The starting design is a 116-residue nanobody that sits against a patch of helices and loops on its target, a methylated-DNA-[protein]-cysteine S-methyltransferase DNA binding domain-containing protein from Candidatus Roizmanbacteria.

The target: MKNEKEVEKQLLKLLEHIPKGKVTTYKILAEELNINNARFVGKMLHKNERPDMFPCHRVVRSDGSIAEGYAFGGRAAQIVLLKKEGVPFKASRVDISKALCILKHY

The starting binder: EVKLVESGGGLVQPGGSLRLSCAASGSTSRFYLMGWYRQTPGKQRDLVADITSNGTIDYGDSVKGRFTISRDNTKNTVYLQMNSLKPEDTAVYYCYGILKRSNLYWGQGTQVTVSS

Backbone model:
């Protein structure tokens, strides 16, 4: 059983490395955290109290779609925030081929 | 019902100043983010400025140094001081705000016209 507090610290550190204009996915974060549960990543992101420091809006689904329940104003707010940062879209989805942040393995 | 209401728009000569206000009603919760976008006919809405409840500010490139955003968290009110106005600043200015665990909200907009 992994320590939930330790996984949360690791998640926040990963979020800090996602630059403005780029995104990552729930799947990639789960893999980096060595957990089998991408839903748990979403749950931890909802606990984030400092989105100004830890940019949880930069996490999308692997197909570029935006989750409905983004904690700081829902899907519409997440889209506004991503577009403000210059993240490219194809219709209603983030263009993953252009926007994906390559996280370093640690 | 949460509403954002803009005020302070109008007609001004080039080089002039205006102060916009946007007040939220219908919420006792503090907005995480409040700010302004503007739109000219036939174009997308562009960021003017926004400010978080913690005081983090972002400005659009074309207004840096001329516009100043501020907020009063106790009133859920955001202000935009616009100095050195140019004809290209003519637009409808929309207040917007984000409530945590709720929604993104837009005002109905206020017209700013910079013309001699």
């Amino acid at each position: 059983m992994k320590n939930e507090k330790e996984v949360e610290k690791q998640l926040l550190k990963l979020l800090e490395h996602i630059p403005k204009g780029k995104v990552t996915t729930y799947k990639i974060l789960a893999e980096e955290l060595n957990i089998n549960n991408a839903r748990f990543v979403g749950k931890m992101l909802h606990k984030n109290e400092r989105p100004d420091m830890f940019p949880c809006h930069r996490v999308v689904r692997s197909d570029g779609s935006i989750a409905e329940g983004y904690a700081f104003g829902g899907r519409a707010a997440q889209i506004v925030l991503l577009k403000k940062e210059g993240v490219p879209f194809k219709a209603s989805r983030v263009d993953i081929s252009k926007a994906l942040c390559i996280l370093k393995h640690y | 019902e949460v509403k954002l209401v803009e005020s302070g728009g109008g007609l001004v000569q080039p080089g002039g100043s205006l102060r916009l206000s946007c007040a939220a009603s219908g919420s006792t919760s503090r907005f995480y983010l409040m700010g302004w976008y503007r739109q000219t006919p036939g174009k997308q809405r562009d960021l003017v400025a926004d400010i978080t409840s913690n005081g983090t500010i972002d400005y659009g490139d074309s207004v840096k140094g001329r516009f100043t955003i501020s907020r009063d968290n106790t009133k859920n009110t955001v202000y935009l001081q616009m100095n050195s106005l140019k004809p290209e600043d003519t637009a409808v200015y929309y207040c917007y705000g984000i409530l945590k665990r709720s929604n993104l909200y837009w005002g109905q907009g206020t017209q700013v016209t910079v013309s001699s």

Every structure and binding effect here is computed, and none is measured. Residues are numbered sequentially along each chain, not by an antibody scheme.

In the binder's CDR3, Ile98 rests against target Phe72, Ala77 and Leu81, and Leu104 against target Ala76, Ala77 and Val80. Binder Lys100 lies on target Phe72 and forms a salt bridge with Glu49, while binder Arg101 hydrogen-bonds to the target backbone at His46 and Ala71. From CDR1, Tyr32 meets target Pro51 and Phe72. In CDR2, Asp50 and Asp58 pair with target Lys84 and Lys20, respectively. The framework adds Tyr37 against target Val80 and Leu47 against target Lys84.

Q: How would you rate Y32Q+S102N as a modification to the binder?

A: Harmful to predicted binding, most likely. Before the swaps, binder Tyr32 covers target Pro51 and Phe72, while binder Ser102 only grazes target Gly73 and Gly74. The variant cannot be placed reliably, so its contacts are unknown. Polar glutamine may be a poor substitute for a ring on that nonpolar patch, but either swap could be responsible.

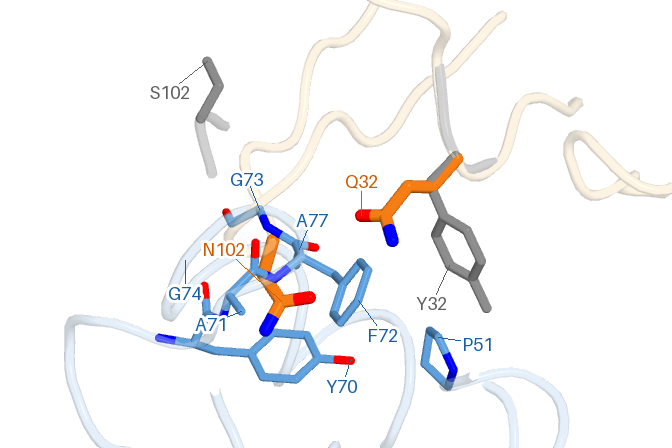
Y32Q+S102N laid onto the earlier pose near target Pro51, Phe72, Gly73 and Gly74, with old side chains gray, new ones orange and target residues blue. In every panel, a dashed line is a polar contact in that particular model; the text follows the consensus of the predictions, so the two can differ.

Q: Should R101N+L104D be considered a downgrade from the running best?

A: Yes, a predicted downgrade. Binder Arg101 bonds to the target backbone at His46 and Ala71, and binder Leu104 lies on target Ala76, Ala77 and Val80. No dependable arrangement emerges after the swaps. Asparagine may lack arginine's reach, and aspartate would bring a charge to a greasy helix face; this pair cannot separate the two effects.

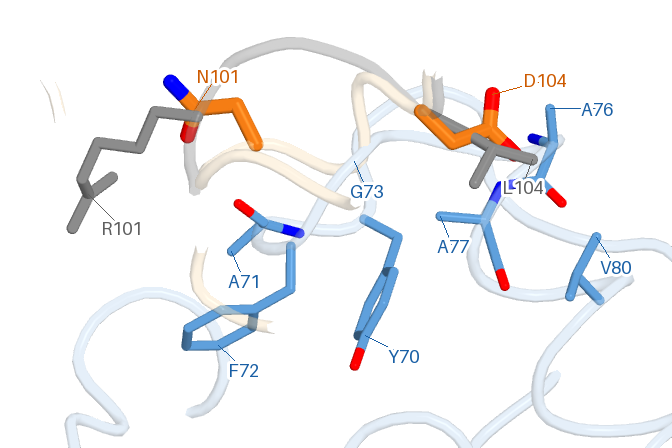
R101N+L104D laid onto the earlier pose near target Ala71, Ala76, Ala77 and Val80.

Q: How does binding shift, if at all, with D50M+Y96I?

A: It is predicted to shift downward. Methionine cannot reproduce the salt bridge from binder Asp50 to target Lys84, and isoleucine replaces binder Tyr96, which brushes target Val80 and Lys84. The lost charge is a tempting explanation, but the swaps come together and the variant's placement is uncertain.

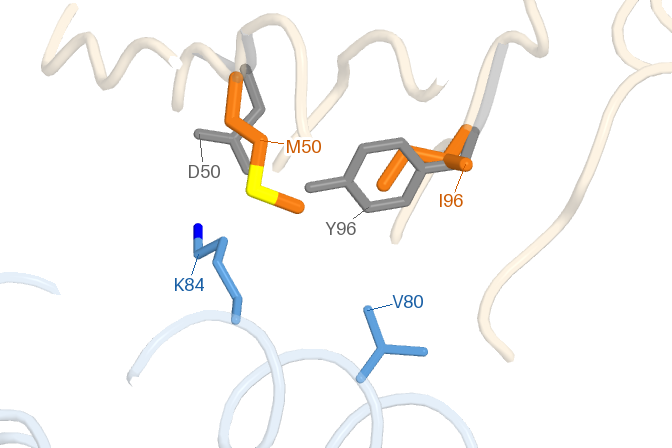
D50M+Y96I laid onto the earlier pose beside target Val80 and Lys84.

Q: Would Y32F+L99K hurt the binder's grip on the target?

A: No, binding is expected to hold about steady, and the starting design remains the running best. Binder Phe32 covers target Pro51 and Phe72 just as tyrosine does, suggesting that the ring matters more than the hydroxyl here. Binder position 99 stays at the fringe, with lysine skimming target Ala71 as well as Phe72 and Gly73. A backbone hydrogen bond appears between binder Ser102 and target Gly73, without a net gain.

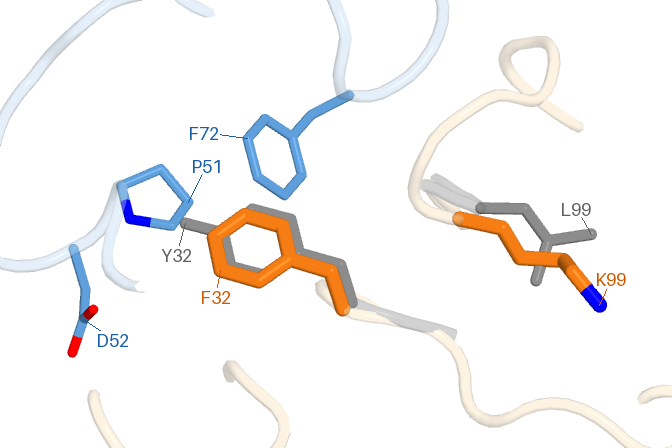
Y32F+L99K with target Pro51, Asp52 and Phe72.

Q: In deciding which designs to keep, should we expect Y32V to bind worse than the running best?

A: Yes, worse, by prediction. This time binder position 32 changes alone, and the model no longer settles on a trustworthy complex. Valine is nonpolar but short and branched, so it probably cannot span target Pro51 and Phe72 as a flat ring does. Hydrophobicity alone seems insufficient.

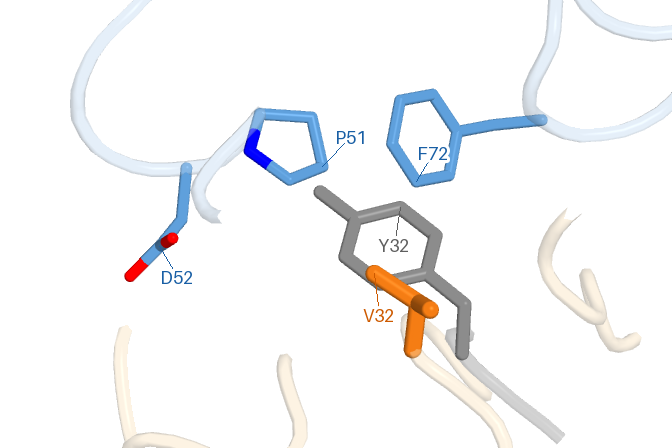
Y32V with target Pro51, Asp52 and Phe72.

Q: Which word fits the R101Y variant's binding: stronger or weaker?

A: Stronger, as computed, and it becomes the running best. Binder Tyr101 keeps the hydrogen bonds that arginine makes to the target backbone at His46 and Ala71, and also presses against both residues. Elsewhere, binder Thr56 gains a hydrogen bond to target Asp52. A rigid ring plausibly fits this spot more closely than a flexible chain while preserving the polar contacts.

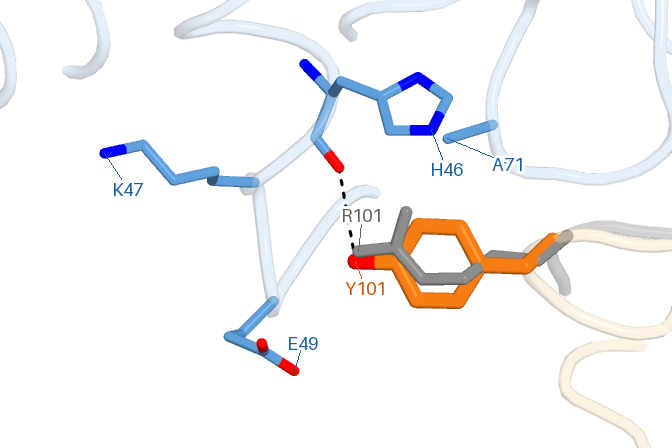
R101Y with target His46, Lys47, Glu49 and Ala71.

Q: With R101Y carried forward, how would you rate L104D?

A: Very harmful to predicted binding. In the running best, binder Leu104 nestles against target Ala76, Ala77 and Val80 and shares a backbone hydrogen bond with Gly73. With aspartate, no convincing fit is found. Burying a carboxylate means stripping away its water, and these nonpolar side chains presumably offer nothing in return. This swap could therefore also account for the earlier R101N+L104D result.

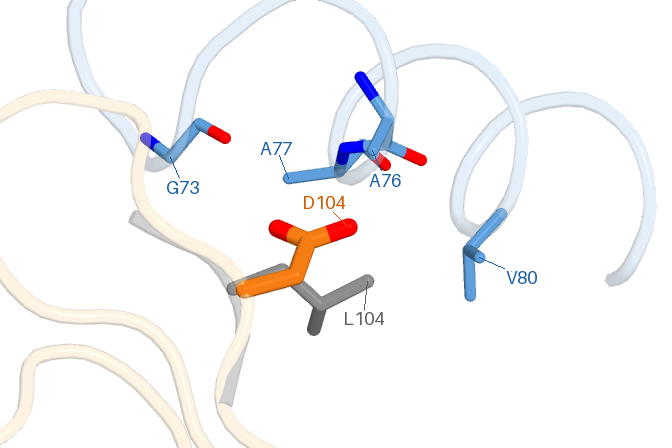
L104D laid onto the earlier pose near target Gly73, Ala76, Ala77 and Val80.

Q: Should we count D50G as a downgrade from the running best?

A: Yes, a large predicted downgrade. Glycine removes the binder side chain that pairs with target Lys84, and the binder's position becomes uncertain. Both replacements of Asp50 so far erase its charge, which suggests that the salt bridge matters, although glycine may also loosen the binder's backbone.

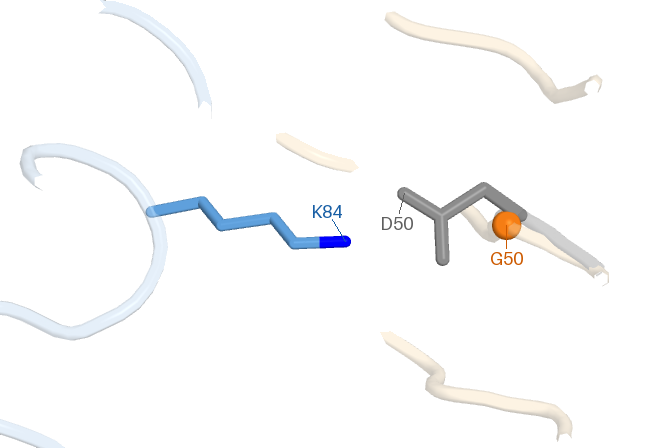
D50G laid onto the earlier pose beside target Lys84.

Q: Can you tell how binding shifts, if at all, with Y32A+S102T?

A: It shifts sharply downward in the prediction. In the running best, binder Tyr32 bonds to the backbone of target Asp52 besides covering Pro51 and Phe72, while binder Ser102 lightly meets target Ala71, Gly73 and Gly74. The new contacts cannot be read with confidence. Losing the ring would fit the Y32V result, though threonine's extra methyl group may contribute.

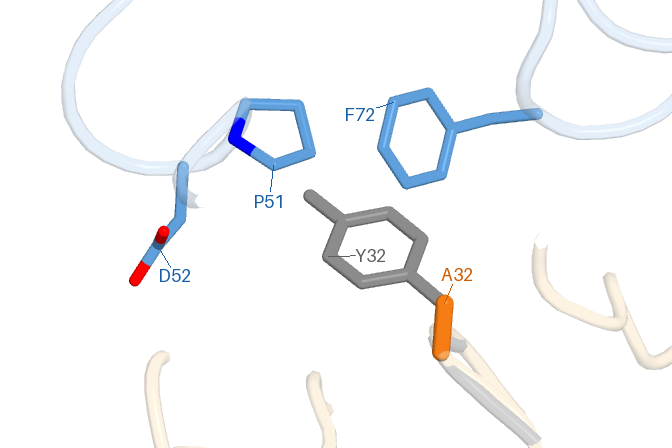
Y32A laid onto the earlier pose near target Pro51, Asp52 and Phe72.

Q: Would Y101Q+L104I hurt the binder's grip?

A: Yes, it is predicted to weaken binding greatly. Glutamine removes the binder ring lying against target His46 and Ala71. Isoleucine keeps binder position 104 nonpolar but branches closer to the backbone, which may suit target Ala76, Ala77 and Val80 less well. With no reliable structure and neither swap tried alone, the loss cannot be assigned.

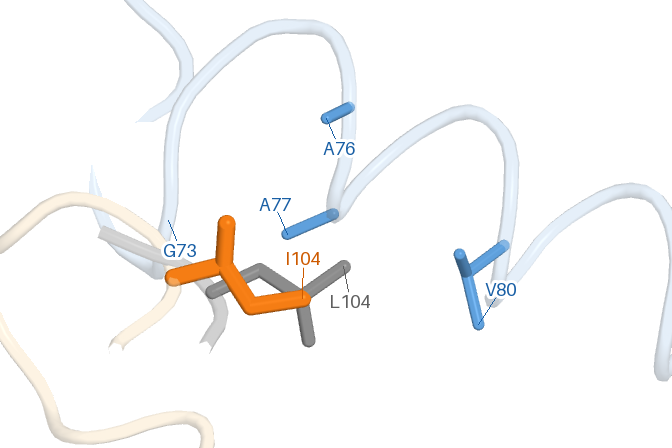
L104I with target Gly73, Ala76, Ala77 and Val80.

Q: Pick the word for binding with K100R+Y101F: stronger or weaker?

A: Stronger, as modelled, so both swaps enter the running best. Binder Phe101 keeps the packing on target His46 and Ala71 and the backbone bond to Ala71, but loses the hydrogen bond to His46. Binder Arg100 now bonds to the target backbone at both His46 and Asn48, where lysine reaches only Asn48. It stays on target Phe72 and rests against Glu49 in place of the salt bridge. Arginine, with its several donors, seems to take over the hydroxyl's job, though neither swap can claim the gain alone.

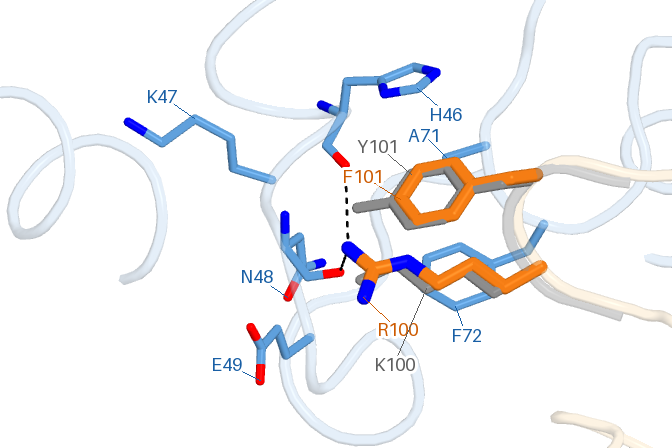
K100R+Y101F with target His46, Asn48, Glu49, Ala71 and Phe72.

Q: How would you rate Y32L+N103S as a modification?

A: Very harmful, according to the prediction. Leucine offers neither the flat face that binder Tyr32 presents to target Pro51 and Phe72 nor a hydroxyl for the Asp52 backbone. Binder Asn103 has only a glancing contact with target Gly73 beforehand. The variant finds no clear seat; the missing ring is the likelier cause, but serine is not ruled out.

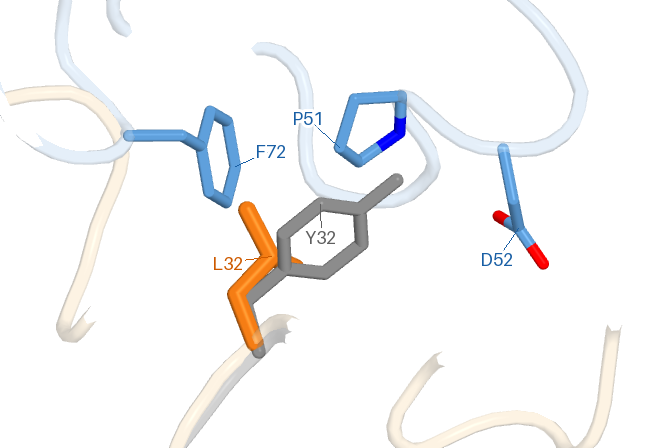
Y32L laid onto the earlier pose near target Pro51, Asp52 and Phe72.

Q: Is Y96S+S102D to be considered a downgrade from the running best?

A: Yes, a steep computed downgrade. Binder Tyr96 only skims target Val80 and Lys84, and binder Ser102 does the same at target Ala71, Gly73 and Gly74. Such light contacts do not explain the loss, and the new complex is too uncertain to help. Perhaps Tyr96 supports the binder's own loop, or aspartate sits badly near the target's backbone carbonyls.

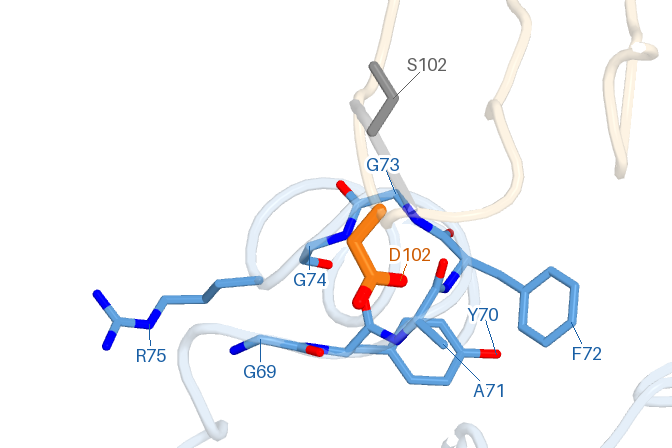
S102D laid onto the earlier pose beside target residues Gly69 through Arg75.

Q: Should Y96F be regarded as a downgrade?

A: Yes, a downgrade in predicted binding. Only a hydroxyl is removed, and binder position 96 goes from brushing target Val80 and Lys84 to having no consistent target contact. The hydroxyl appears useful, though these faint contacts do not show why.

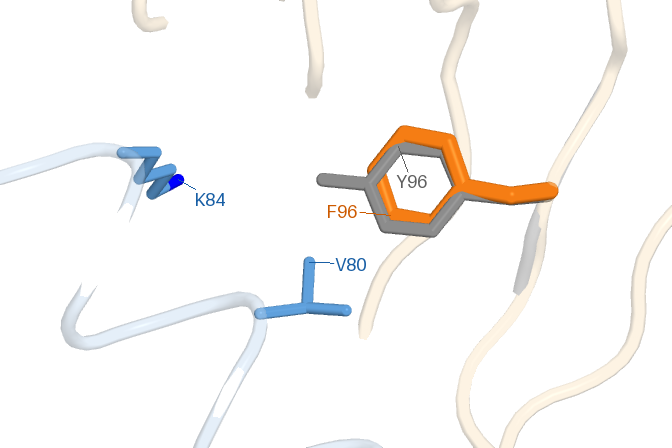
Y96F with target Val80 and Lys84.

Q: Which way does binding shift, if at all, with N54F+F101H?

A: It is predicted to shift upward, making this variant the running best. Binder Asn54 lies against target Arg50, and the larger Phe54 extends across both Arg50 and Asp52. Binder His101 keeps the backbone bond to target Ala71 but gives up phenylalanine's packing on His46 and Ala71. Meanwhile, binder Arg100 turns its packing against target Glu49 into a salt bridge. Aromatic faces often pair well with arginine, so Phe54 may help, but so may the change at 101 and the neighbouring charge pair.

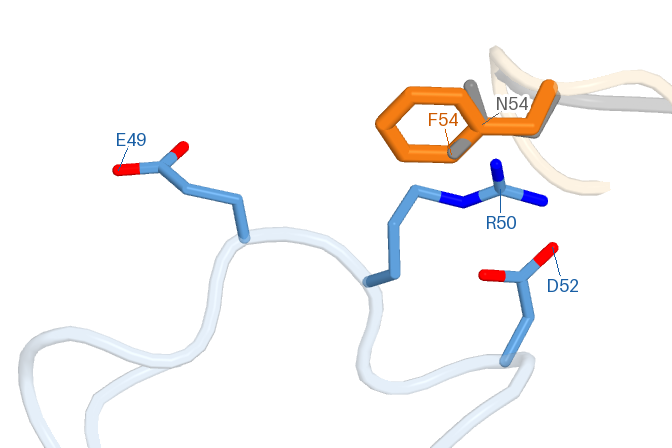
N54F with target Glu49, Arg50 and Asp52.

Q: Would F54R hurt the binder's hold on the target?

A: Yes, it is expected to weaken binding severely. Binder Arg54 still touches target Arg50, but now two positive charges sit close together. Its packing on target Asp52 disappears, as do the hydrogen bonds to that residue from binder Tyr32 and Thr56. Repulsion probably unsettles this whole corner of the interface.

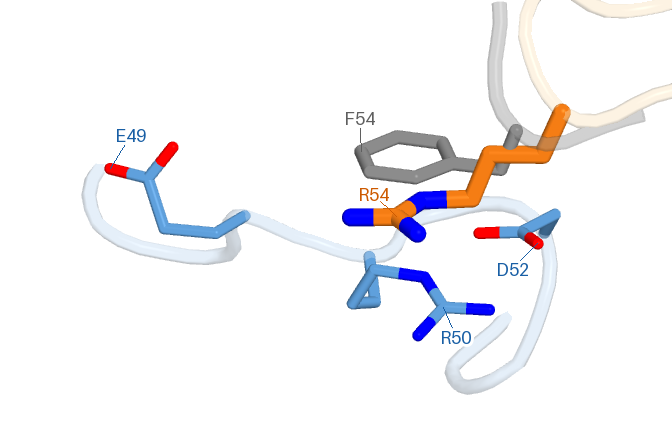
F54R with target Glu49, Arg50 and Asp52.

Q: If we are choosing what to keep, should L99A bind worse than the running best?

A: Yes, it is predicted to bind worse, so leucine stays. Binder Leu99 only grazes target Phe72 and Gly73, and alanine grazes these plus Ala71, so the contacts leave the drop unexplained. Since lysine is tolerated here in Y32F+L99K, a longer side chain may help shape CDR3 without having to be leucine.

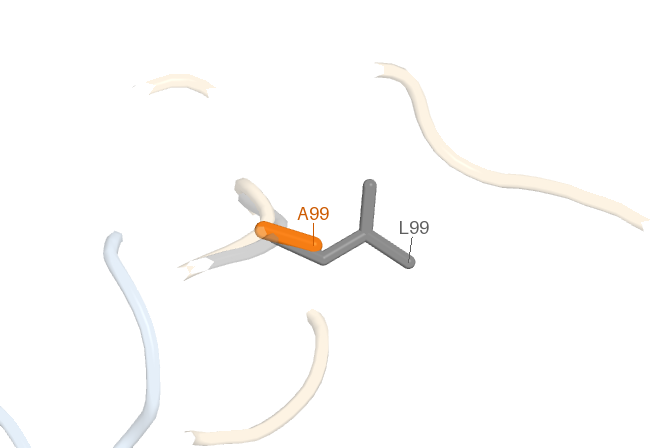
L99A, with no target residue near enough to be drawn.

The overall best is the starting design with N54F+K100R+R101H. It is predicted to bind far better than the start, and its interface is modelled with confidence.

Its sequence: EVKLVESGGGLVQPGGSLRLSCAASGSTSRFYLMGWYRQTPGKQRDLVADITSFGTIDYGDSVKGRFTISRDNTKNTVYLQMNSLKPEDTAVYYCYGILRHSNLYWGQGTQVTVSS

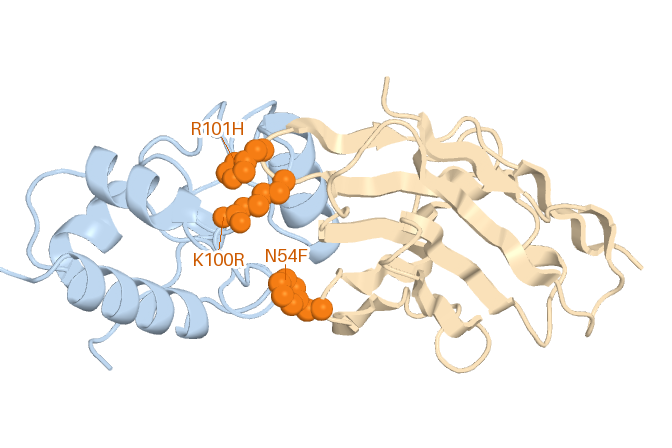
The whole final complex, with the target pale blue, the binder pale orange and the side chains changed by N54F+K100R+R101H as orange spheres.

What, then, does this target want from a binder? The predictions favor a nonpolar centre, with binder Ile98 against target Phe72, Ala77 and Leu81, binder Leu104 against target Ala76, Ala77 and Val80, and binder Tyr37 against target Val80, although Ile98 and Tyr37 are never varied. They also favor an aromatic ring at binder position 32 over target Pro51 and Phe72, where tyrosine can add a bond to the Asp52 backbone.

Around that centre, they favor complementary charges and hydrogen bonds. Binder Asp50, joined by Asp58 in the final design, pairs with target Lys84. Binder Arg100 engages target Glu49 and the backbone of His46 and Asn48, and binder Thr56 bonds to target Asp52. Every improving variant has a ring at binder position 101 and retains its backbone bond to target Ala71, and the best also sets binder Phe54 against target Arg50 and Asp52.

The predictions argue against a nonaromatic residue at binder position 32, a negative charge at 104, a positive charge at 54, and removing the acid at 50. They also discourage trimming binder Tyr96 or Leu99, even though both hardly reach the target.